The target was a DUF3568 domain-containing protein from Spirosoma.

Target sequence: MNNIFCGLFIVGILSACSGNGDLSISVSDSDDEYEFVAKYDKAKTQRVQDFINARMAPATSVKGDHVDITTKLDDNTEFKLEEDEGRLRILLDKDANTDASYHRIKSMCEGVKRIIQEK

Starting binder sequence: SLWERVKEAIEEAEEVVEYARQLVESGDYNEEQVEEAIEMVEEALEEVLELLNDPGVKNVTDEKQKKLKGLLQFQKVEYQFYLRQLKAALANL

Backbone model:
Amino acid sequence: MNNIFCGLFIVGILSACSGNGDLSISVSDSDDEYEFVAKYDKAKTQRVQDFINARMAPATSVKGDHVDITTKLDDNTEFKLEEDEGRLRILLDKDANTDASYHRIKSMCEGVKRIIQEK
Amino acid sequence: SLWERVKEAIEEAEEVVEYARQLVESGDYNEEQVEEAIEMVEEALEEVLELLNDPGVKNVTDEKQKKLKGLLQFQKVEYQFYLRQLKAALANL
Repeated sequence: MNNIFCGLFIVGILSACSGNGDLSISVSDSDDEYEFVAKYDKAKTQRVQDFINARMAPATSVKGDHVDITTKLDDNTEFKLEEDEGRLRILLDKDANTDASYHRIKSMCEGVKRIIQEK
Repeated sequence: SLWERVKEAIEEAEEVVEYARQLVESGDYNEEQVEEAIEMVEEALEEVLELLNDPGVKNVTDEKQKKLKGLLQFQKVEYQFYLRQLKAALANL
């Protein structure tokens, strides 16, 4: 919710984001796994894809609509990637990854969070 | 000591990465700012690589020190990412 105050009364911009602006983020970070699930404005899909691809470089780029794969990066970081227009799910098994791999994926997901929360 | 240097490198990484991240994400920068950020990240990365190549770090057995090594390896990846972003930004100015 964006609040902009003007005039005699506080006019909070609840941007009446038409239903296309729905945003949900769910993070589960247990001893066994890290899971990031997000739904966001479809207009941000390309920016999210570009960001993820930059973070995964030089690994295989995510392209096209709907992706549901297990990804392995150059440092053997392994995670499940589900991506579609306005939707992203990342799941990392902590027993299959190093601490460095966990931090890498968590940092990537935090970057996605910043992108999808921009106005 | 070696592991004090590792801890200091990890702590410094927080500041260096934050500076680089804010610069890249703002999109509001000039050539001098980007060149300065590149130098800063390159110097920090050089220290991380030196520490990762130290035999005491490479052959670590202590569980707490292994976690510090993991954080150092993560910082290497972060620095390499921001160097790519910053160099791309410089090329487009």

Every target–binder structure described here was modeled, and every binding outcome was predicted from those models rather than measured.

In the first round, the binder substitution E25→Q was predicted to impair binding severely relative to the starting design, which served as the reference, meaning the best design so far. E25, on the binder's first helix, had formed a salt bridge with the target's R114. Glutamine has nearly the shape of glutamate but lacks its negative charge, and the variant could not be placed on the target with confidence. This suggested that the charge mattered, perhaps especially because the binder's own positive R21 also lay against R114.

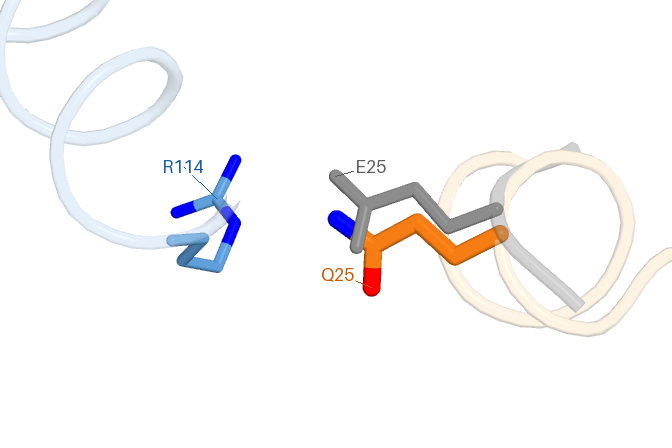
E25→Q near the target's R114, with the variant overlaid on the reference pose, the old side chain in gray, the new one in orange and the target residue in blue. In every panel, a dashed line is a polar contact in that particular model; the discussion ignores those that don't recur across predictions.

Round 2 tried E25→L, which came out far behind in the prediction. Leucine could in principle rest against the hydrocarbon part of the target's R114, but it cannot replace the salt bridge, and no reliable binding arrangement emerged. A polar and a nonpolar replacement had now fared alike, pointing to the lost charge as the likely cause.

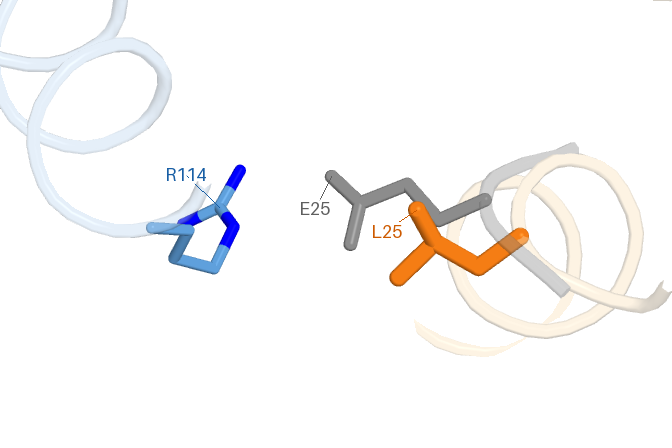
E25→L and the target's R114, with the variant overlaid on the reference pose.

With L71→M, round 3 underperformed badly in silico. L71, on the binder's fourth helix, had rested against the target's H103. Methionine is also hydrophobic, but it is longer, unbranched and more flexible. The modeled complex was too uncertain to show its contacts, so it could only be inferred that leucine's shape suited the histidine ring better.

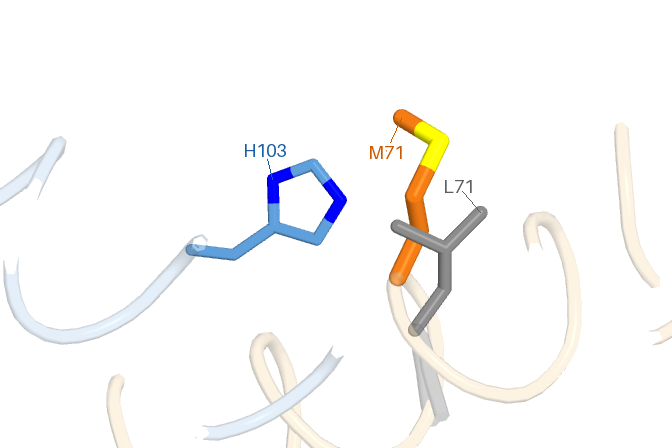
L71→M beside the target's H103.

Round 4 combined G70→L + V77→E, and the pair was predicted to be very harmful. Both sites lay on the fourth helix, where G70 had only grazed the target's A100 and V77 had leaned on the target's R104. Leucine added considerable bulk, while glutamate replaced a small hydrophobic group with a charge. An acid beside an arginine might look attractive, yet the variant found no convincing position on the target. Either substitution, or both, could have been responsible.

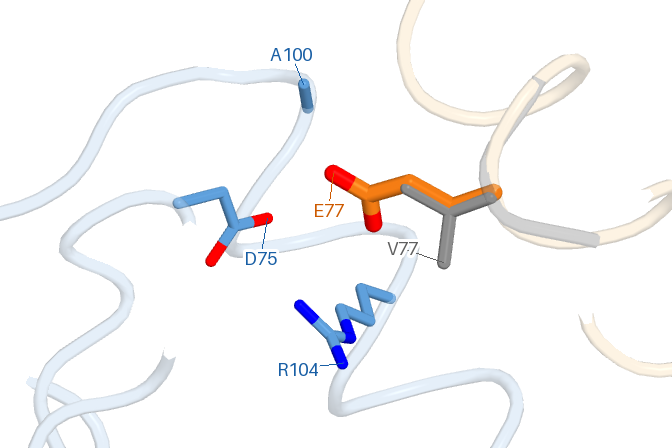
V77→E with the target's D75, A100 and R104, shown with the variant superimposed on the reference pose.

F74→Y, in round 5, gave a much poorer predicted binder. F74 sat in the middle of the fourth helix's binding face, its ring nestled against the target's H103, R104 and S107. Tyrosine adds just a hydroxyl group, but that was enough to leave the binder's placement in doubt. The site may have had little tolerance for extra length or polarity at the tip of the ring.

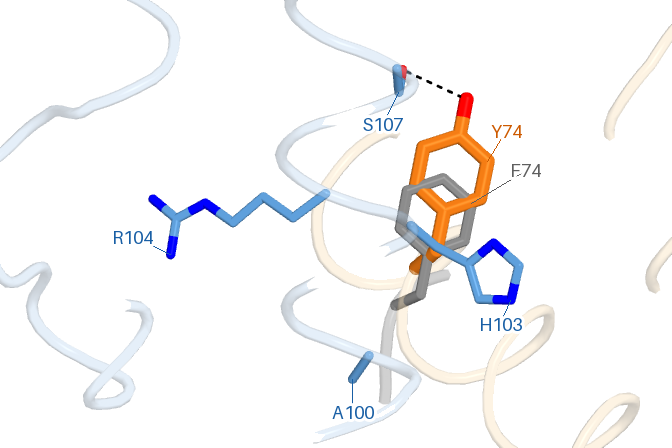
F74→Y among the target's A100, H103, R104 and S107.

In round 6, V77→N + F81→Y came out behind in the prediction, though less drastically than the earlier variants. In the reference, V77 met the target's R104, and F81, one helical turn along, lay against the target's A54 and R55. Both substitutions made hydrophobic side chains more polar, which may have weakened that packing. With no trustworthy model of the new contacts, the effects of the two could not be separated.

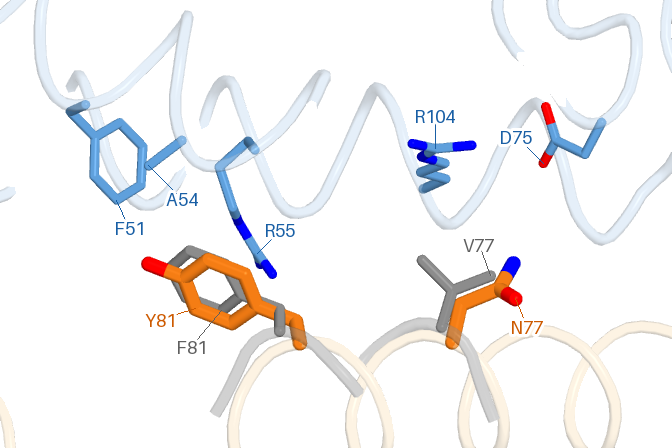
V77→N + F81→Y with the target's F51, A54, R55, D75 and R104.

Round 7 introduced G70→A + F81→W and was predicted to impair binding greatly. Alanine added a methyl group where glycine had skimmed the target's A100, and tryptophan put a larger double ring where phenylalanine had met the target's A54 and R55. The variant had no well-defined bound position. Crowding was a plausible reason, but neither substitution was tested alone.

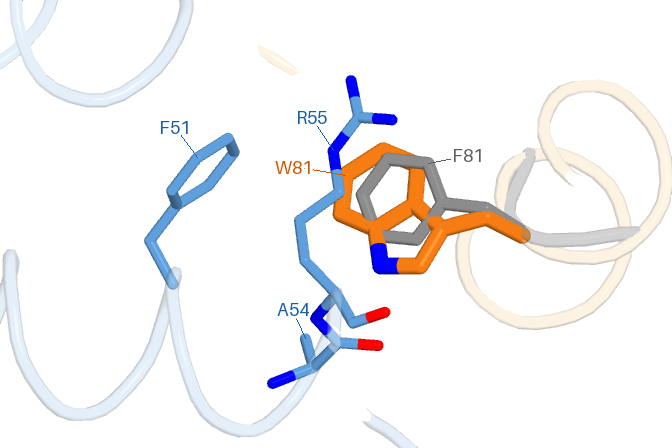
F81→W with the target's F51, A54 and R55, the variant being overlaid on the reference pose.

The pair in round 8, E25→I + L71→Y, underperformed by a wide margin in silico. Isoleucine removed the charge that had paired with the target's R114, while tyrosine replaced the leucine next to the target's H103 with a bulky aromatic ring. No dependable complex was obtained. Losing E25 had already been costly by itself, so this round said little about tyrosine at position 71.

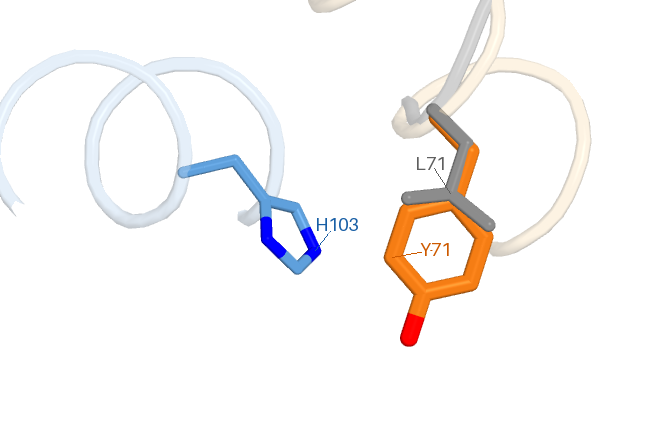
L71→Y and the target's H103, with the variant superimposed on the reference pose.

In round 9, L71→I was predicted to be strongly harmful. Isoleucine matches leucine in size and is similarly hydrophobic, but it branches closer to the backbone, which changes its reach and suits a helix somewhat less well. The contact with the target's H103 gave way to an uncertain complex. Together with the methionine result, this implied that the position depended on shape as well as hydrophobicity.

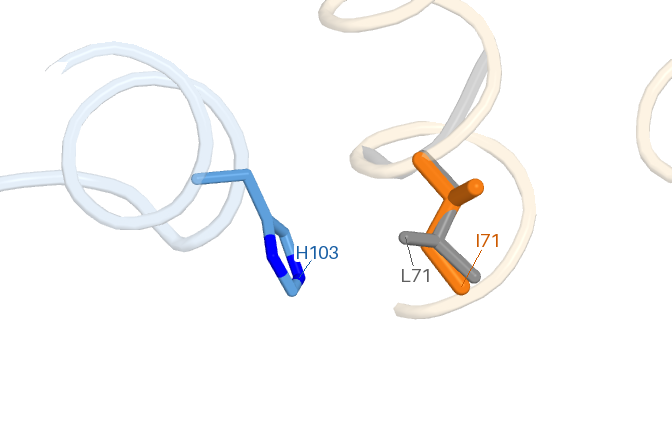
L71→I and the target's H103, with the variant overlaid on the reference pose.

Round 10 tried G70→S, which was predicted to improve binding. Whereas glycine had hardly reached the target's A100, serine sat against both A100 and its neighbor D99, the target residue that formed a salt bridge with the binder's K67. A small polar side chain probably filled a gap while remaining compatible with the charged surroundings, and replacing flexible glycine may also have steadied the helix. The S70 design became the reference.

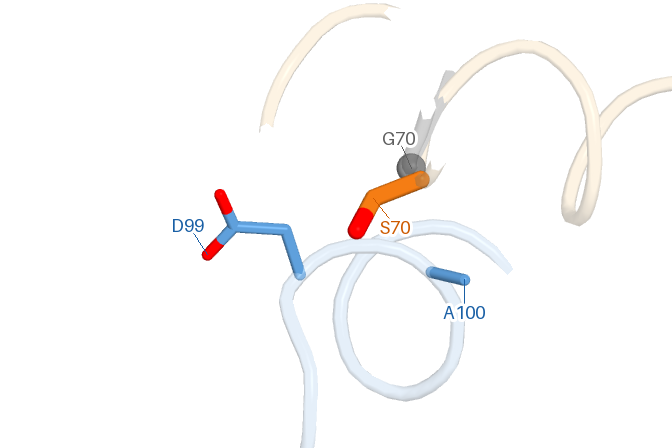
G70→S beside the target's D99 and A100.

Round 11 repeated F74→Y, now alongside S70, and it came out far behind the new reference in the prediction. This time the contacts could be read: tyrosine kept the packing against the target's H103, R104 and S107 and added a hydrogen bond to S107. Those contacts did not explain the loss. One possibility was that taking the hydroxyl out of water cost more than the new bond repaid. An added hydrogen bond was evidently no guarantee of a better prediction.

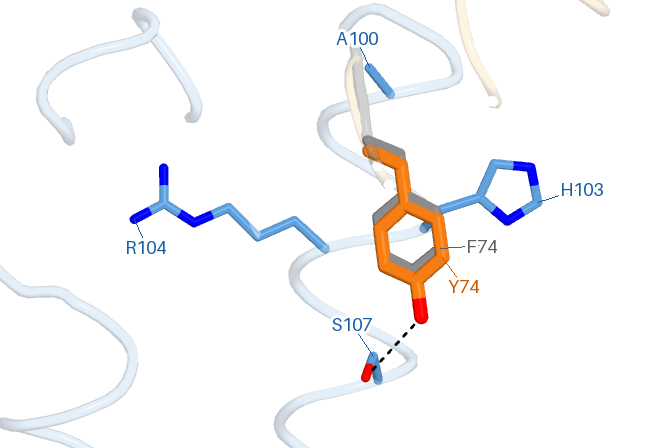
F74→Y with the target's A100, H103, R104 and S107.

L71→N + F74→Y, in round 12, produced a far poorer predicted binder. L71 and F74 had both pressed on the target's H103, with F74 extending to R104 and S107. The substitutions made this hydrophobic patch more polar, and the binder could no longer be positioned reliably. Because F74→Y had been damaging alone, asparagine's share of the loss remained unknown.

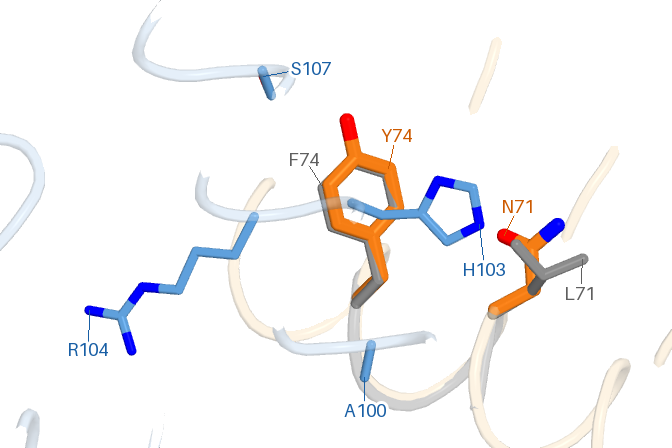
L71→N + F74→Y with the target's A100, H103, R104 and S107, the variant being superimposed on the reference pose.

In round 13, V77→D was predicted to impair binding sharply. Valine had offered a nonpolar surface to the target's R104, whereas the aspartate variant yielded no credible bound arrangement. Aspartate is short, charged and unfavorable in helices, and it might also have been repelled by the target's nearby D75. Variants carrying glutamate or neutral asparagine here had also lost ground, albeit with second substitutions, so lost hydrophobic packing was the simplest explanation to fit all three.

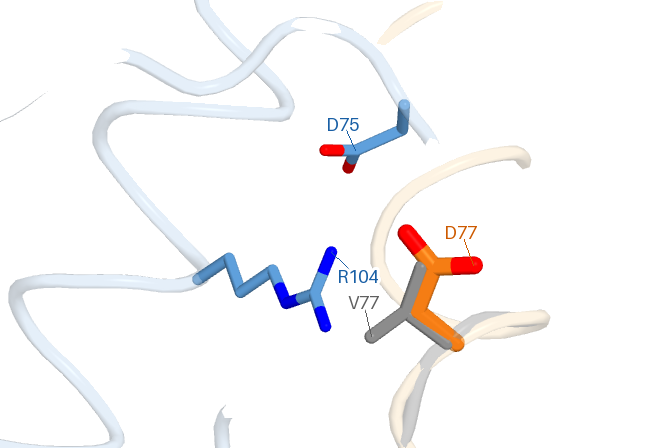
V77→D with the target's D75 and R104, shown with the variant overlaid on the reference pose.

V57→I, the substitution in round 14, was predicted to be harmless, finishing about level with the reference. Position 57 lay on the binder's third helix, and neither side chain made lasting contact with the target. An extra carbon away from the interface apparently mattered little, and the reference kept V57.

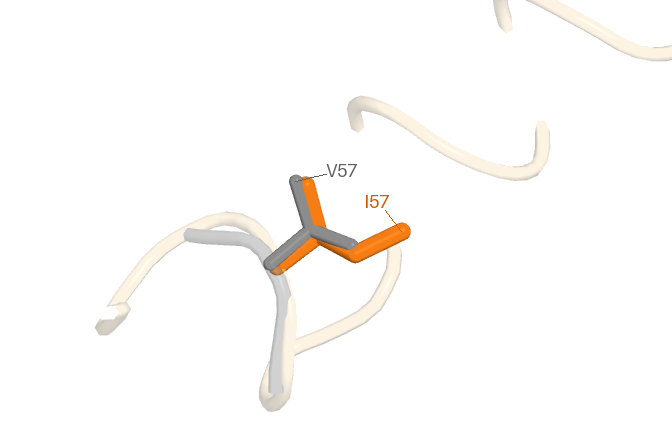
V57→I, with no target residue near enough to be drawn.

Round 15 combined Y79→F + F81→Y, and the pair outperformed the reference in silico. Position 79, on the fourth helix, had no persistent contact with the target before or after losing its hydroxyl. At position 81, tyrosine lay against the target's A54 and R55 just as phenylalanine had. The contacts therefore did not account for the gain, and neither substitution could be credited alone. Tyrosine was at least acceptable at position 81 in this setting, which cast some suspicion on V77→N in round 6. Both substitutions joined S70 in the reference.

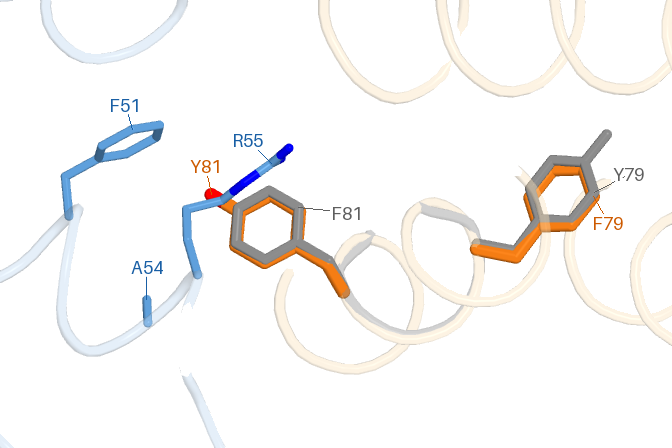
Y79→F + F81→Y with the target's F51, A54 and R55.

With Q73→F + Y81→W, round 16 came out far behind in the prediction. Q73, on the fourth helix, had only brushed the target's A100, while Y81 had covered the target's A54 and R55. Both replacements were bulkier, and the modeled complex became unreliable. Tryptophan at position 81 had now appeared in two heavy losses, consistent with its being too large, although each time another substitution could have been at fault.

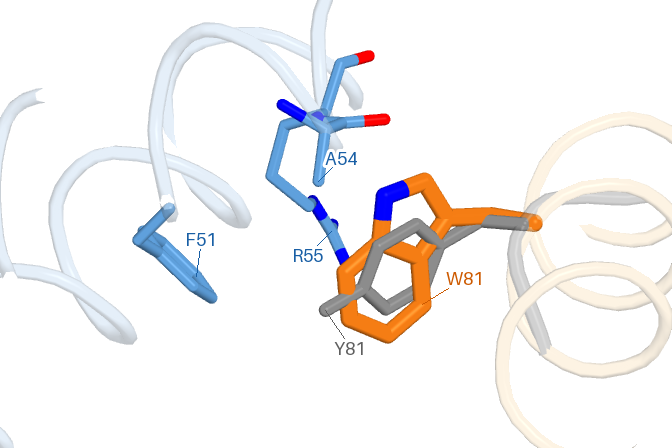
Y81→W with the target's F51, A54 and R55, the variant being overlaid on the reference pose.

In round 17, Q75→Y gave a better predicted binder. Although position 75 was next to F74 on the fourth helix, neither glutamine nor tyrosine engaged the target consistently, so the contacts offered no explanation. The aromatic ring may have helped indirectly, through packing within the binder. The substitution was carried into the reference.

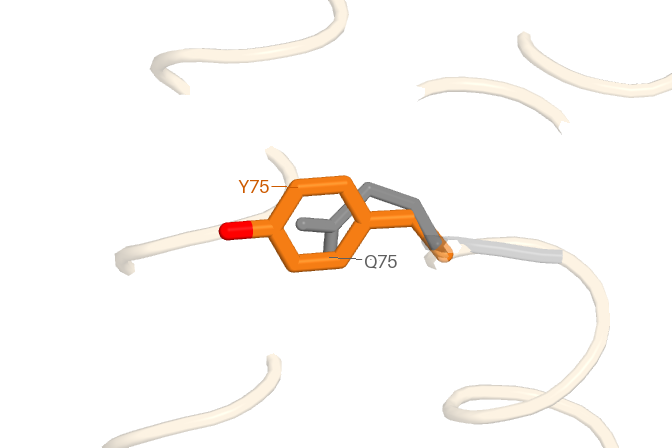
Q75→Y, with no target residue within drawing range.

That design was the best overall. It carried G70→S + Q75→Y + Y79→F + F81→Y, came out far ahead of the starting design in the prediction, and had a confidently modeled interface.

Final binder sequence: SLWERVKEAIEEAEEVVEYARQLVESGDYNEEQVEEAIEMVEEALEEVLELLNDPGVKNVTDEKQKKLKSLLQFYKVEFQYYLRQLKAALANL

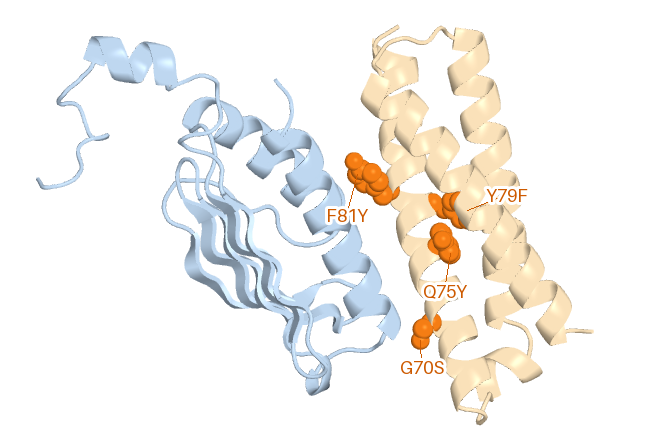
The whole final complex, with the target in pale blue, the binder in pale orange and the side chains that differ from the starting design as orange spheres.

The predictions favored a binder that met this target mainly through its fourth helix, with a closely fitted hydrophobic center. That meant leucine at position 71 against the target's H103, phenylalanine at 74 against H103, R104 and S107, and a small nonpolar valine at 77 against R104. Phenylalanine or tyrosine at 81 suited the target's A54 and R55, and serine at 70 was preferred to glycine beside D99 and A100.

Around that center, the favored design paired opposite charges. The binder's E25 bridged to the target's R114, against which the binder's R21 also rested. The binder's K67 paired with the target's D99, and its E78 paired with the target's R55 while hydrogen bonding to S107. In the final model, the binder's Y82 also hydrogen bonded to R55, and its R84 to the backbone of A54. Of these surrounding binder residues, only E25 was tested by substitution, and it appeared to need its negative charge.

The predictions disfavored neutralizing E25, reshaping L71, adding a hydroxyl to F74 and putting an acid at position 77. Bulky residues at 70 and 73 and tryptophan at 81 were also suspect, though only on evidence from paired substitutions. Predicted gains came from leaving L71, F74, V77 and the salt bridges intact while making small changes at the edges of the interface and varying fourth-helix positions that had no regular contact with the target.